The binder, an antibody Fv, covered a patch of 2-iminobutanoate/2-iminopropanoate deaminase formed by an N-terminal strand and loop, a helix end with its following loop, and the C-terminus.

Target sequence: MTQTKIAIATKEAPAAIGPYSQAIRVGDTLFASGQIGLDPATGTLVAGGIAEQTTRVFENIKAVLAQAGLDLVHVVKTTVFLRSMSDFAAVNEIYAKYLAPTGVIPPARSTIAVAGLPKDALVEIEVIAKEA

Starting design: VH: EVQLQESGPSLVKPSQTLSLTCSVTGDSVTRRRWSWIRKFPGNKLEYMGYILASGRTKYHPSLKSRISITRDTSKNQHYLQLSSVTTEDTATYYCANNYGEYWGEGTLVTVSA VL: DIVLTQSPATLSVTPGDSVSLSCRASQSVVQNLHWYQQKSHESPRLLIKYANVLNSGIPSRFSGSGSGTDFTLSINSVETEDFGMYFCQQDYDLPFTFGGGTKLEIK

Here is the predicted structure of the unmutated complex.
């Protein structure tokens, strides 16, 4: 009997400290929890502003994907949660380096501003990825 | 059916570089995480490292200064290089995919003067 | 390093017996724990991935359970082809590590 979902966990990304998994794999598809700019070792937001937090977010996402044998090229959908839309251009610049390098079809995307994020983070990004 | 086959020298002298090839059929080296594992005399297994579909690698910390895992997508192969070998690197070397659903047959490499 | 301690080191059974093999991790690996079988002169063969997911092509007499630090591989009604070495492996934290193995042998 094949189990319908598999919990994915890695120490290279911030630990799940509540009733959720870092990601869930169902068949060839991975549903990853949203990531904020937490240092995996300390569990605290990285120093700096939107650029540093966004970079950390993507490094955390990469770690979760790698645990499932995947990487950013397998991402098919993203949702970007911003504390303020004034940060959109800065986030988008870093986002493009990670998810839209030359020769890669970028994932589908939603971007919204929100009333608040955990630990007063400036950005949170969640992804859905699919095995090729 | 996915098949993996290790190839390379069975004898390497101390201080030289051990170079092994994993040939993959039935799957693509760009689709999966590909790993190298070795089994020492006495049945101890060691996970050496992996290469992701993107080409990014992760290595066992104690090997990080000596190990390189690479690939050639046109030949559908991935490679292990381990530099500055000693007799303690004598082992059977295996390549494997993501979760170890498929392993190569293994190749014994002896490091001896 | 996360140490995986397998017990017993050797398990002697008669075909038809049901058995359980233990793997204990020195710290939580959540469910990032996989089980392999290795017979003499053969490569390892994946039995169970992510603690409790049976690998394709593996007989249903094999099952896995546990999470965190304590994991069990169960074989319901051992067959003669099941004798050999069994290893657990974690891929939660680097370095990824294997247990020392349990030898399943005929009584």
């Amino acid at each position: 009997m094949t189990q319908t979902k598999i919990a994915i966990a890695t120490k290279e990304a911030p630990a799940a400290i509540g009733p959720y998994s870092q990601a869930i794999r169902v068949g060839d598809t991975l549903f990853a929890s949203g990531q904020i700019g937490l240092d995996p070792a300390t569990g605290t937001l990285v120093a700096g502003g939107i650029a540093e937090q966004t970079t950390r977010v993507f490094e955390n996402i990469k770690a979760v994907l790698a645990q499932a044998g995947l990487d950013l090229v397998h991402v098919v959908k993203t949702t970007v949660f911003l504390r303020s839309m004034s940060d959109f251009a800065a986030v988008n610049e870093i986002y493009a380096k990670y998810l839209a390098p030359t020769g890669v079809i970028p994932p589908a995307r939603s971007t919204i501003a929100v009333a608040g994020l955990p630990k007063d983070a400036l950005v949170e990004i969640e992804v859905i990825a699919k095995e090729a | 059916e996915v098949q993996l086959q290790e190839s390379g020298p069975s004898l390497v002298k101390p201080s030289q570089t051990l170079s092994l090839t994993c040939s993959v059929t039935g799957d693509s080296v760009t689709r999966r995480r590909w790993s190298w594992i070795r089994k020492f005399p006495g049945n101890k297994l060691e996970y050496m490292g992996y290469i992701l579909a993107s080409g990014r690698t992760k290595y066992h910390p104690s090997l990080k200064s000596r190990i390189s895992i690479t690939r050639d997508t046109s030949k559908n192969q991935h490679y292990l290089q381990l530099s500055s070998v000693t007799t303690e690197d004598t082992a059977t070397y295996y390549c494997a995919n993501n979760y170890g659903e498929y392993w190569g047959e293994g190749t014994l490499v002896t490091v001896s003067a | 390093d996360i140490v995986l301690t397998q017990s017993p080191a050797t398990l002697s059974v008669t075909p038809g017996d049901s058995v359980s093999l233990s793997c204990r991790a020195s710290q939580s690996v959540v469910q990032n724990l996989h089980w392999y079988q290795q017979k003499s002169h053969e490569s390892p063969r994946l039995l169970i991935k992510y603690a409790n997911v049976l690998n394709s092509g593996i007989p249903s007499r094999f099952s896995g359970s546990g999470s965190g630090t304590d994991f069990t591989l169960s074989i319901n009604s051992v067959e003669t082809e099941d004798f050999g070495m069994y290893f657990c492996q974690q891929d939660y934290d680097l370095p990824f590590t294997f247990g020392g193995g349990t030898k399943l042998e005929i009584k």

HC and LC mark the binder's heavy and light chains, each numbered sequentially; unprefixed residues belong to the target. All structures and effects were computed, not measured. Each mutant was built on and compared with the working design, the best so far.

## Mutant 1: HC 52 and LC 92

With HC Leu52Phe/LC Tyr92Arg, predicted binding was far weaker. HC Leu52, in CDR-H2, had packed against Ala66. LC Tyr92, in CDR-L3, had lain along Ala9, Thr10 and Lys11, with a backbone hydrogen bond to Lys11. The mutant had no reliable pose, and neither mutation could be blamed separately.

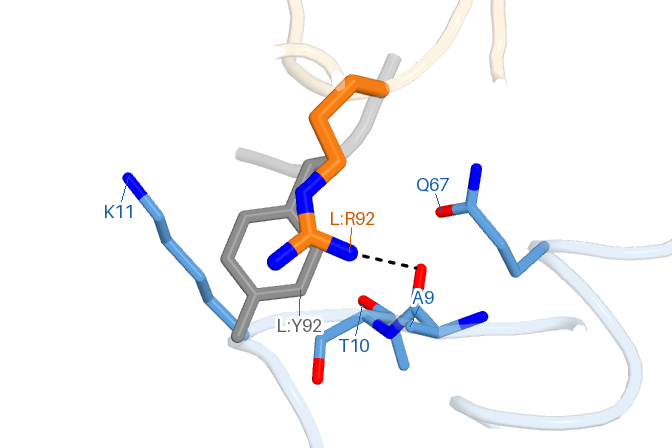
LC Tyr92Arg near Ala9, Thr10 and Lys11, with the old side chain gray, the new one orange and target residues blue. Dashes in these pictures mark polar contacts in a single prediction; some don't hold up in repeat predictions, and the text doesn't count them.

## Mutant 2: HC 52

When HC Leu52Asn was made, binding was predicted to be much poorer, and the binder could not be placed with confidence. Asparagine is close to leucine in size but polar, suggesting that the spot against Ala66 needed a hydrophobic partner.

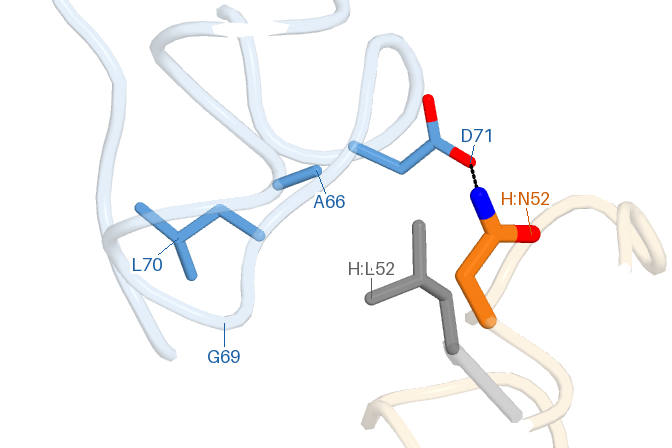
HC Leu52Asn near Ala66, Gly69 and Asp71.

## Mutant 3: LC 31 and 32

LC Gln31Arg/Asn32Lys sharply decreased expected affinity. In CDR-L1, LC Gln31 had made no lasting contact, while LC Asn32 had hydrogen-bonded to the Ala9 backbone. No dependable pose emerged; two long cations may have fitted poorly here.

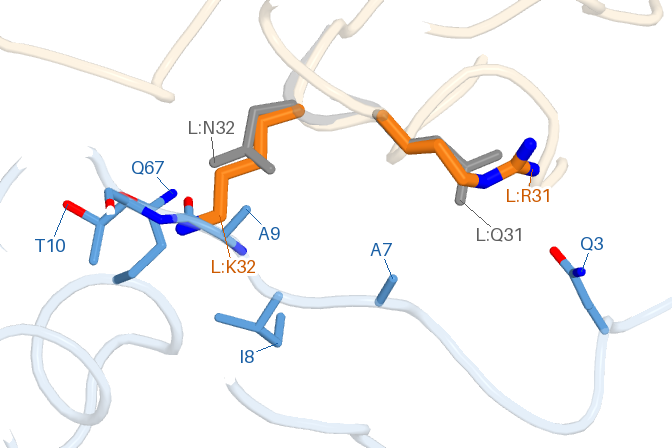
LC Gln31Arg/Asn32Lys laid onto the earlier pose, near Ile8, Ala9 and Thr10.

## Mutant 4: LC 92 and 93

With LC Tyr92Gln/Asp93Glu, the modelled hold was about unchanged. The pose shifted, and LC Gln92 traded the tyrosine's contacts for hydrogen bonds to Ala9 and Gln67. LC Glu93 kept the aspartate's salt bridge to Lys11 without its closeness to the like-charged Glu12, but HC Arg56 lost its bridge to Asp71. Gains and losses apparently balanced, and the working design stayed.

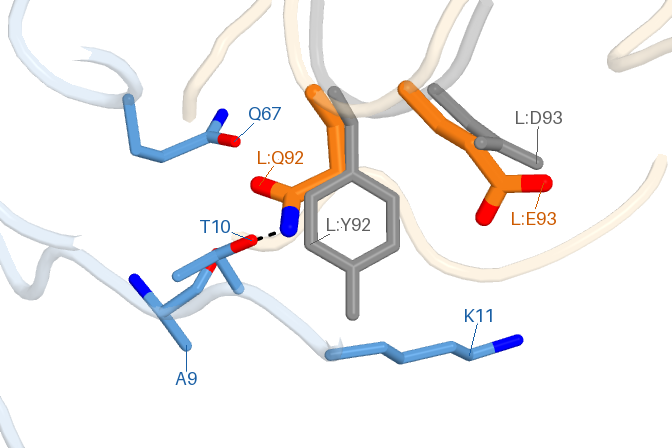
LC Tyr92Gln/Asp93Glu near Ala9, Lys11 and Gln67, with the old binder laid onto the new pose.

## Mutant 5: LC 92

LC Tyr92Ser was predicted to bind far more weakly, with no trustworthy pose. Serine was probably too short either to cover Ala9 through Lys11, as tyrosine had, or to reach alternative partners, as glutamine had.

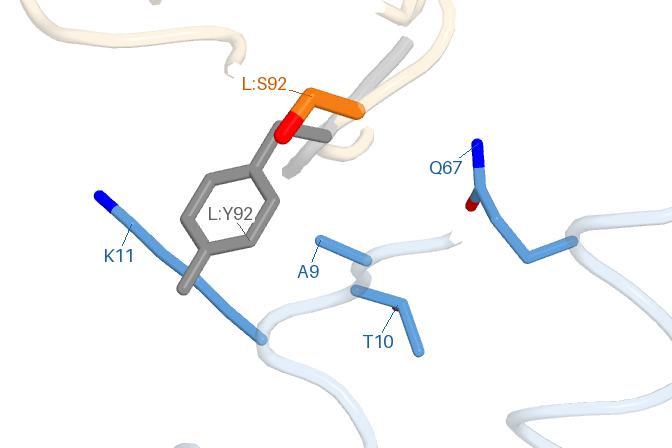
LC Tyr92Ser near Ala9, Thr10 and Lys11.

## Mutant 6: HC 52

When HC Leu52Ile was made, predicted binding was comparable. Isoleucine kept the packing on Ala66 and also touched Asp71, while HC Arg32 came near the like-charged Arg25. Another aliphatic side chain seemed acceptable, but it was not adopted here.

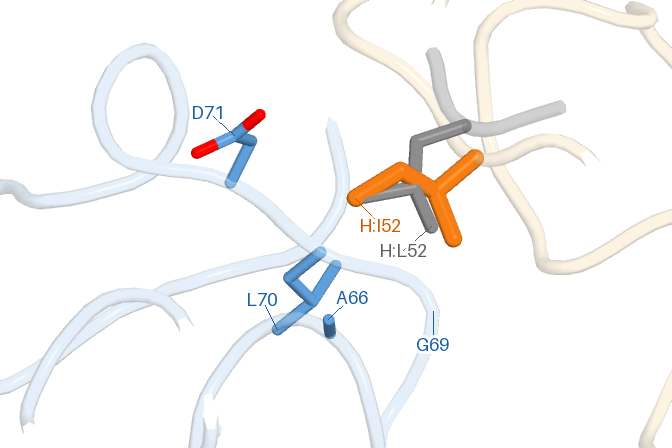
HC Leu52Ile near Ala66 and Asp71.

## Mutant 7: HC 31 and LC 50

HC Arg31Asp/LC Tyr50Trp decreased expected affinity. HC Arg31, in CDR-H1, had hydrogen-bonded to the Ala132 backbone, and LC Tyr50, in CDR-L2, had rested on Ile6 and Ile8. The pose became uncertain. An acid near Glu131 or a bulkier ring on the strand could each have been responsible.

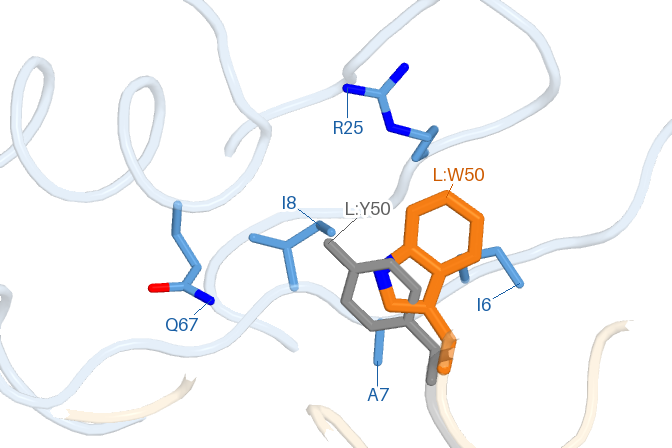
LC Tyr50Trp near Ile6 and Ile8.

## Mutant 8: HC 99

With HC Tyr99Glu, the modelled hold tightened greatly. In CDR-H3, the tyrosine's hydrogen bond to Arg25 became a salt bridge. Pairing that arginine with an opposite charge probably outweighed the loss of LC Tyr50's packing on Ile8. This became the working design.

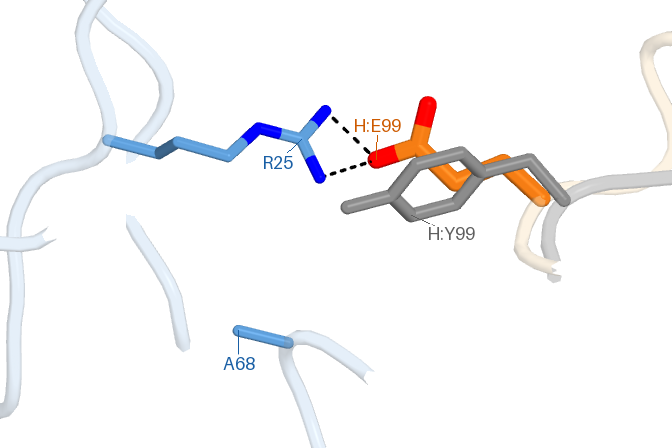
HC Tyr99Glu near Arg25 and Ala68.

## Mutant 9: HC 56

HC Arg56Asn was predicted to bind more weakly. The CDR-H2 arginine had formed a salt bridge with Asp71 while lying against the like-charged Lys62. Asparagine only grazed Lys62, and HC Leu52 lost a contact with Gly69. The bridge was apparently worth more than relief from repulsion.

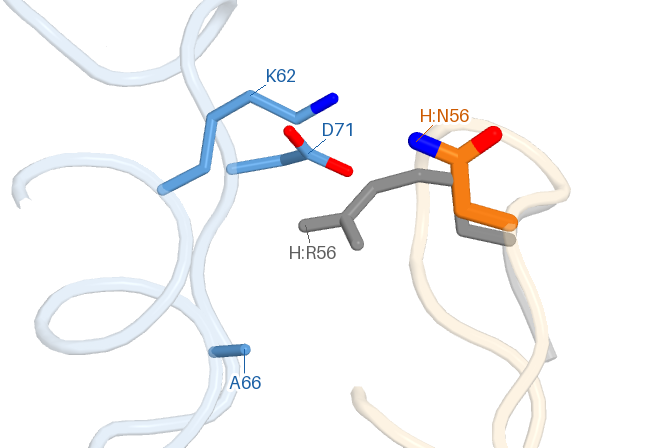
HC Arg56Asn near Lys62 and Asp71.

## Mutant 10: HC 52

When HC Leu52Ile was made alongside the inherited HC Glu99, predicted binding was better. Isoleucine packed on Ala66 and Gly69 as leucine had, but HC Ala53 gained a backbone hydrogen bond to Gly69. HC Arg33 and LC Asp91 lost hydrogen bonds to Ala66 and Gln67, respectively. The branched side chain may have reseated the loop. Neutral in the earlier background, this mutation now joined the working design.

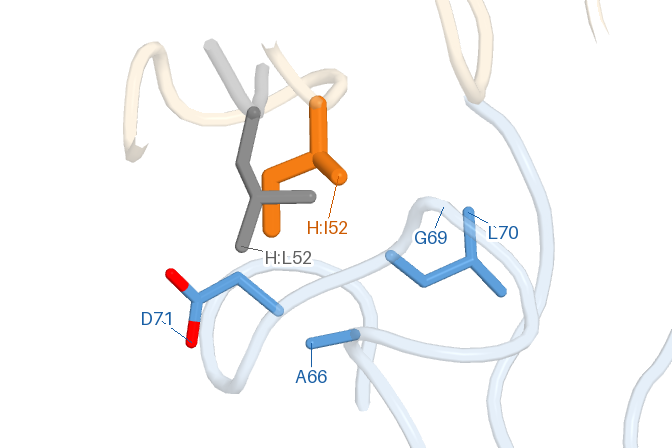
HC Leu52Ile near Ala66 and Gly69.

## Mutant 11: HC 31 and 56

HC Arg31Gln/Arg56Leu steeply decreased expected affinity. HC Gln31 reached His74 and Ala132 but gave up the salt bridge that arginine had by then formed with Glu131. HC Leu56 lost the Asp71 bridge, and HC Arg32 also left Glu131. Stripping both acids of their charged partners likely explained the drop.

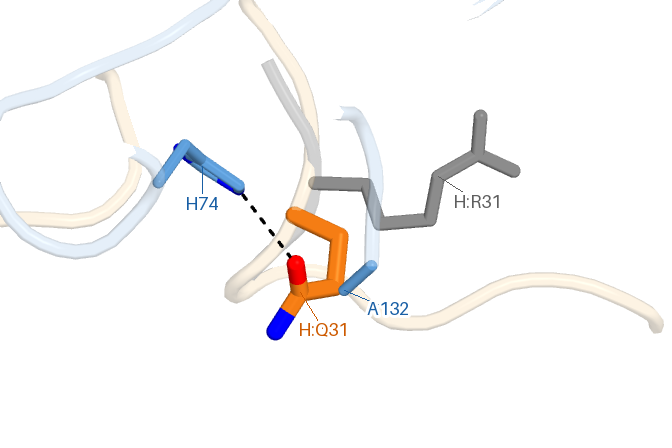
HC Arg31Gln near His74 and Ala132, with the old binder laid onto the new pose.

## Mutant 12: LC 96

With LC Phe96Leu, the modelled hold was essentially unchanged. The CDR-L3 phenylalanine had only brushed Gln67, so little seemed lost when leucine made no lasting contact. LC Asp91 regained a hydrogen bond to Gln67. The working design kept phenylalanine.

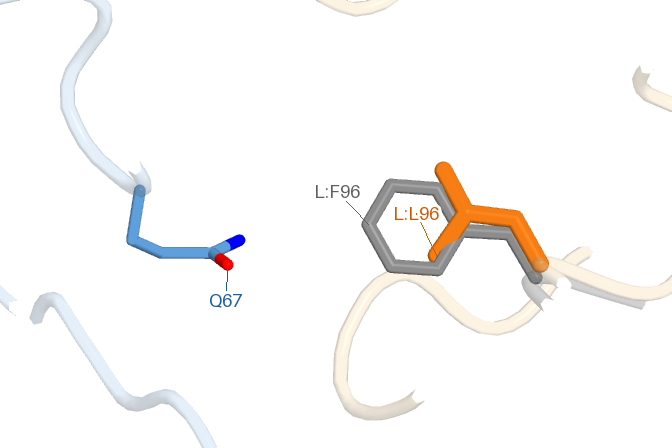
LC Phe96Leu near Gln67.

## Mutant 13: HC 56 and LC 92

HC Arg56Ser/LC Tyr92Trp was predicted to bind far more weakly. Tryptophan preserved the tyrosine's contacts along Ala9 through Lys11. Serine lost the Asp71 salt bridge, and HC Ile52 and HC Ala53 let go of Gly69. This pointed toward CDR-H2, although tryptophan was not tested alone.

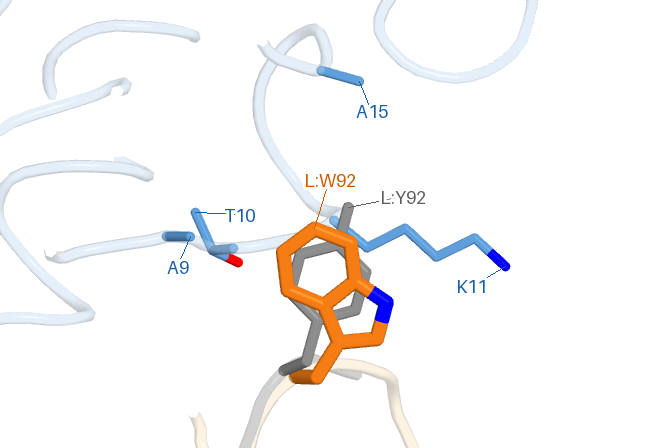
LC Tyr92Trp near Ala9, Thr10 and Lys11.

## Mutant 14: LC 94 and 96

When LC Leu94Phe/Phe96Trp was made, predicted binding was better. LC Phe94 skimmed Glu12, where leucine had made no lasting contact, and LC Trp96 still only brushed Gln67. HC Arg33 gained hydrogen bonds to the Ala66 and Gln67 backbones, while some light-chain packing on Ala9 and Thr4 disappeared. The larger rings may have acted indirectly, by bracing neighboring loops. Both entered the working design.

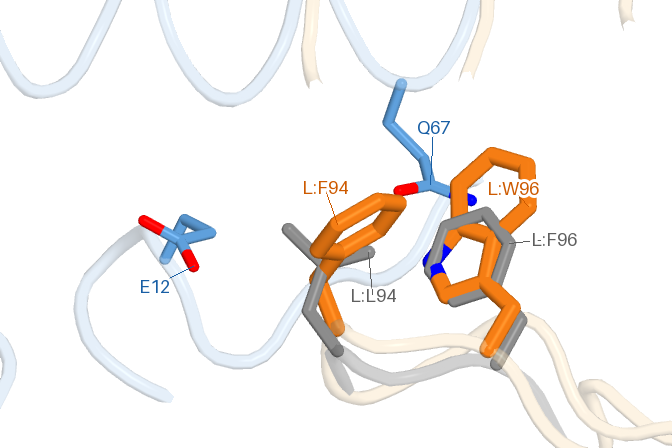
LC Leu94Phe/Phe96Trp near Glu12 and Gln67.

## Mutant 15: LC 96

LC Trp96His greatly decreased expected affinity. The faint Gln67 contact vanished and HC Ile52 touched Asp71, changes too small to explain the result. Since leucine had earlier matched phenylalanine, this position perhaps needed hydrophobic filling more than target contact.

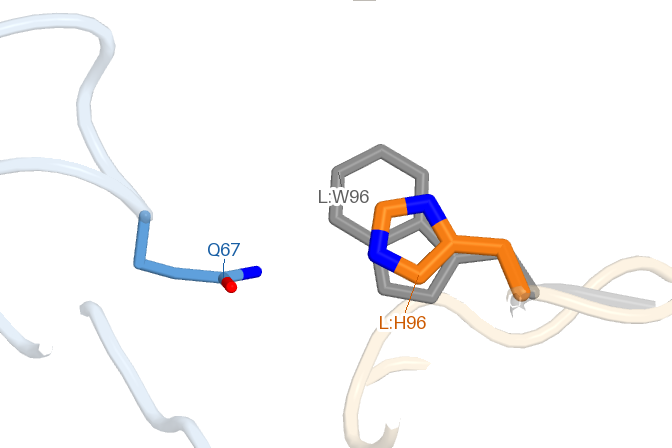
LC Trp96His near Gln67.

## Mutant 16: HC 56 and LC 91

With HC Arg56Lys/LC Asp91Asn, the modelled hold loosened. Lysine kept the Asp71 salt bridge and stayed near Lys62, and asparagine kept the backbone hydrogen bond to Gln67. The contacts therefore did not explain the loss or show which mutation caused it.

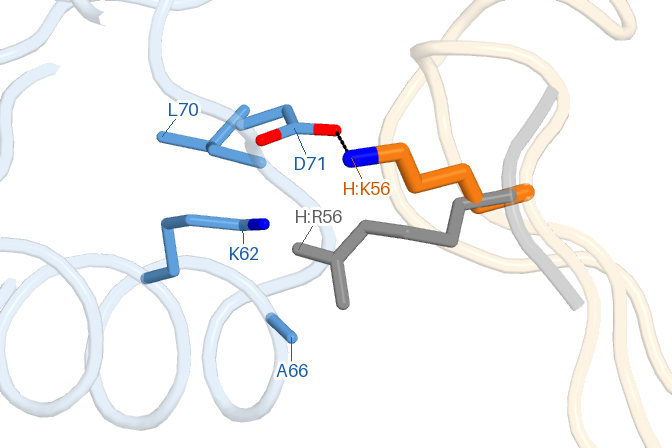
HC Arg56Lys near Lys62 and Asp71.

## What the target wanted

The best design was mutant 14, carrying HC Leu52Ile/Tyr99Glu and LC Leu94Phe/Phe96Trp. It had a confidently modelled interface and was predicted to bind far better than the starting design.

Final design: VH: EVQLQESGPSLVKPSQTLSLTCSVTGDSVTRRRWSWIRKFPGNKLEYMGYIIASGRTKYHPSLKSRISITRDTSKNQHYLQLSSVTTEDTATYYCANNEGEYWGEGTLVTVSA VL: DIVLTQSPATLSVTPGDSVSLSCRASQSVVQNLHWYQQKSHESPRLLIKYANVLNSGIPSRFSGSGSGTDFTLSINSVETEDFGMYFCQQDYDFPWTFGGGTKLEIK

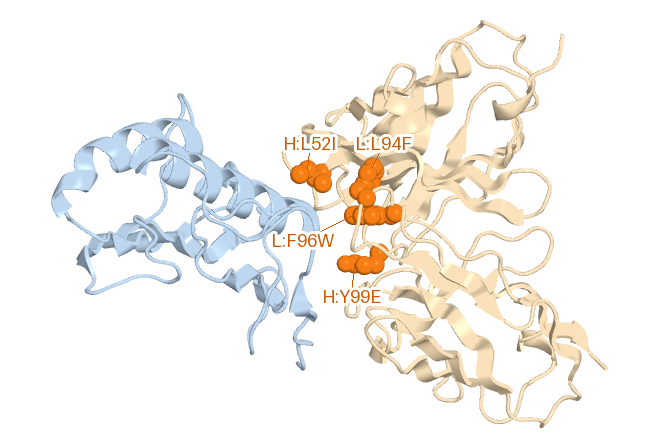
The final complex, with the target pale blue, the binder pale orange and side chains differing from the start as orange spheres.

The predictions favored complementary charges: glutamate at HC 99 for Arg25, which gave the clearest gain, and arginine at HC 56 for Asp71. The favored design also paired HC Arg31 and HC Arg32 with Glu131, HC Lys58 with Glu12, and LC Asp93 with Lys11.

For packing, they favored an aliphatic residue, preferably isoleucine, at HC 52 against Ala66 and Gly69, and large hydrophobic rings at LC 94 and 96, adopted as a pair. LC 92 suited tyrosine along Ala9 through Lys11, although glutamine was tolerated alongside LC Glu93.

The predictions argued against small or polar substitutes such as asparagine at HC 52, serine at LC 92 and histidine at LC 96, against paired cations at LC 31 and 32, and against removing the positive charge facing Asp71.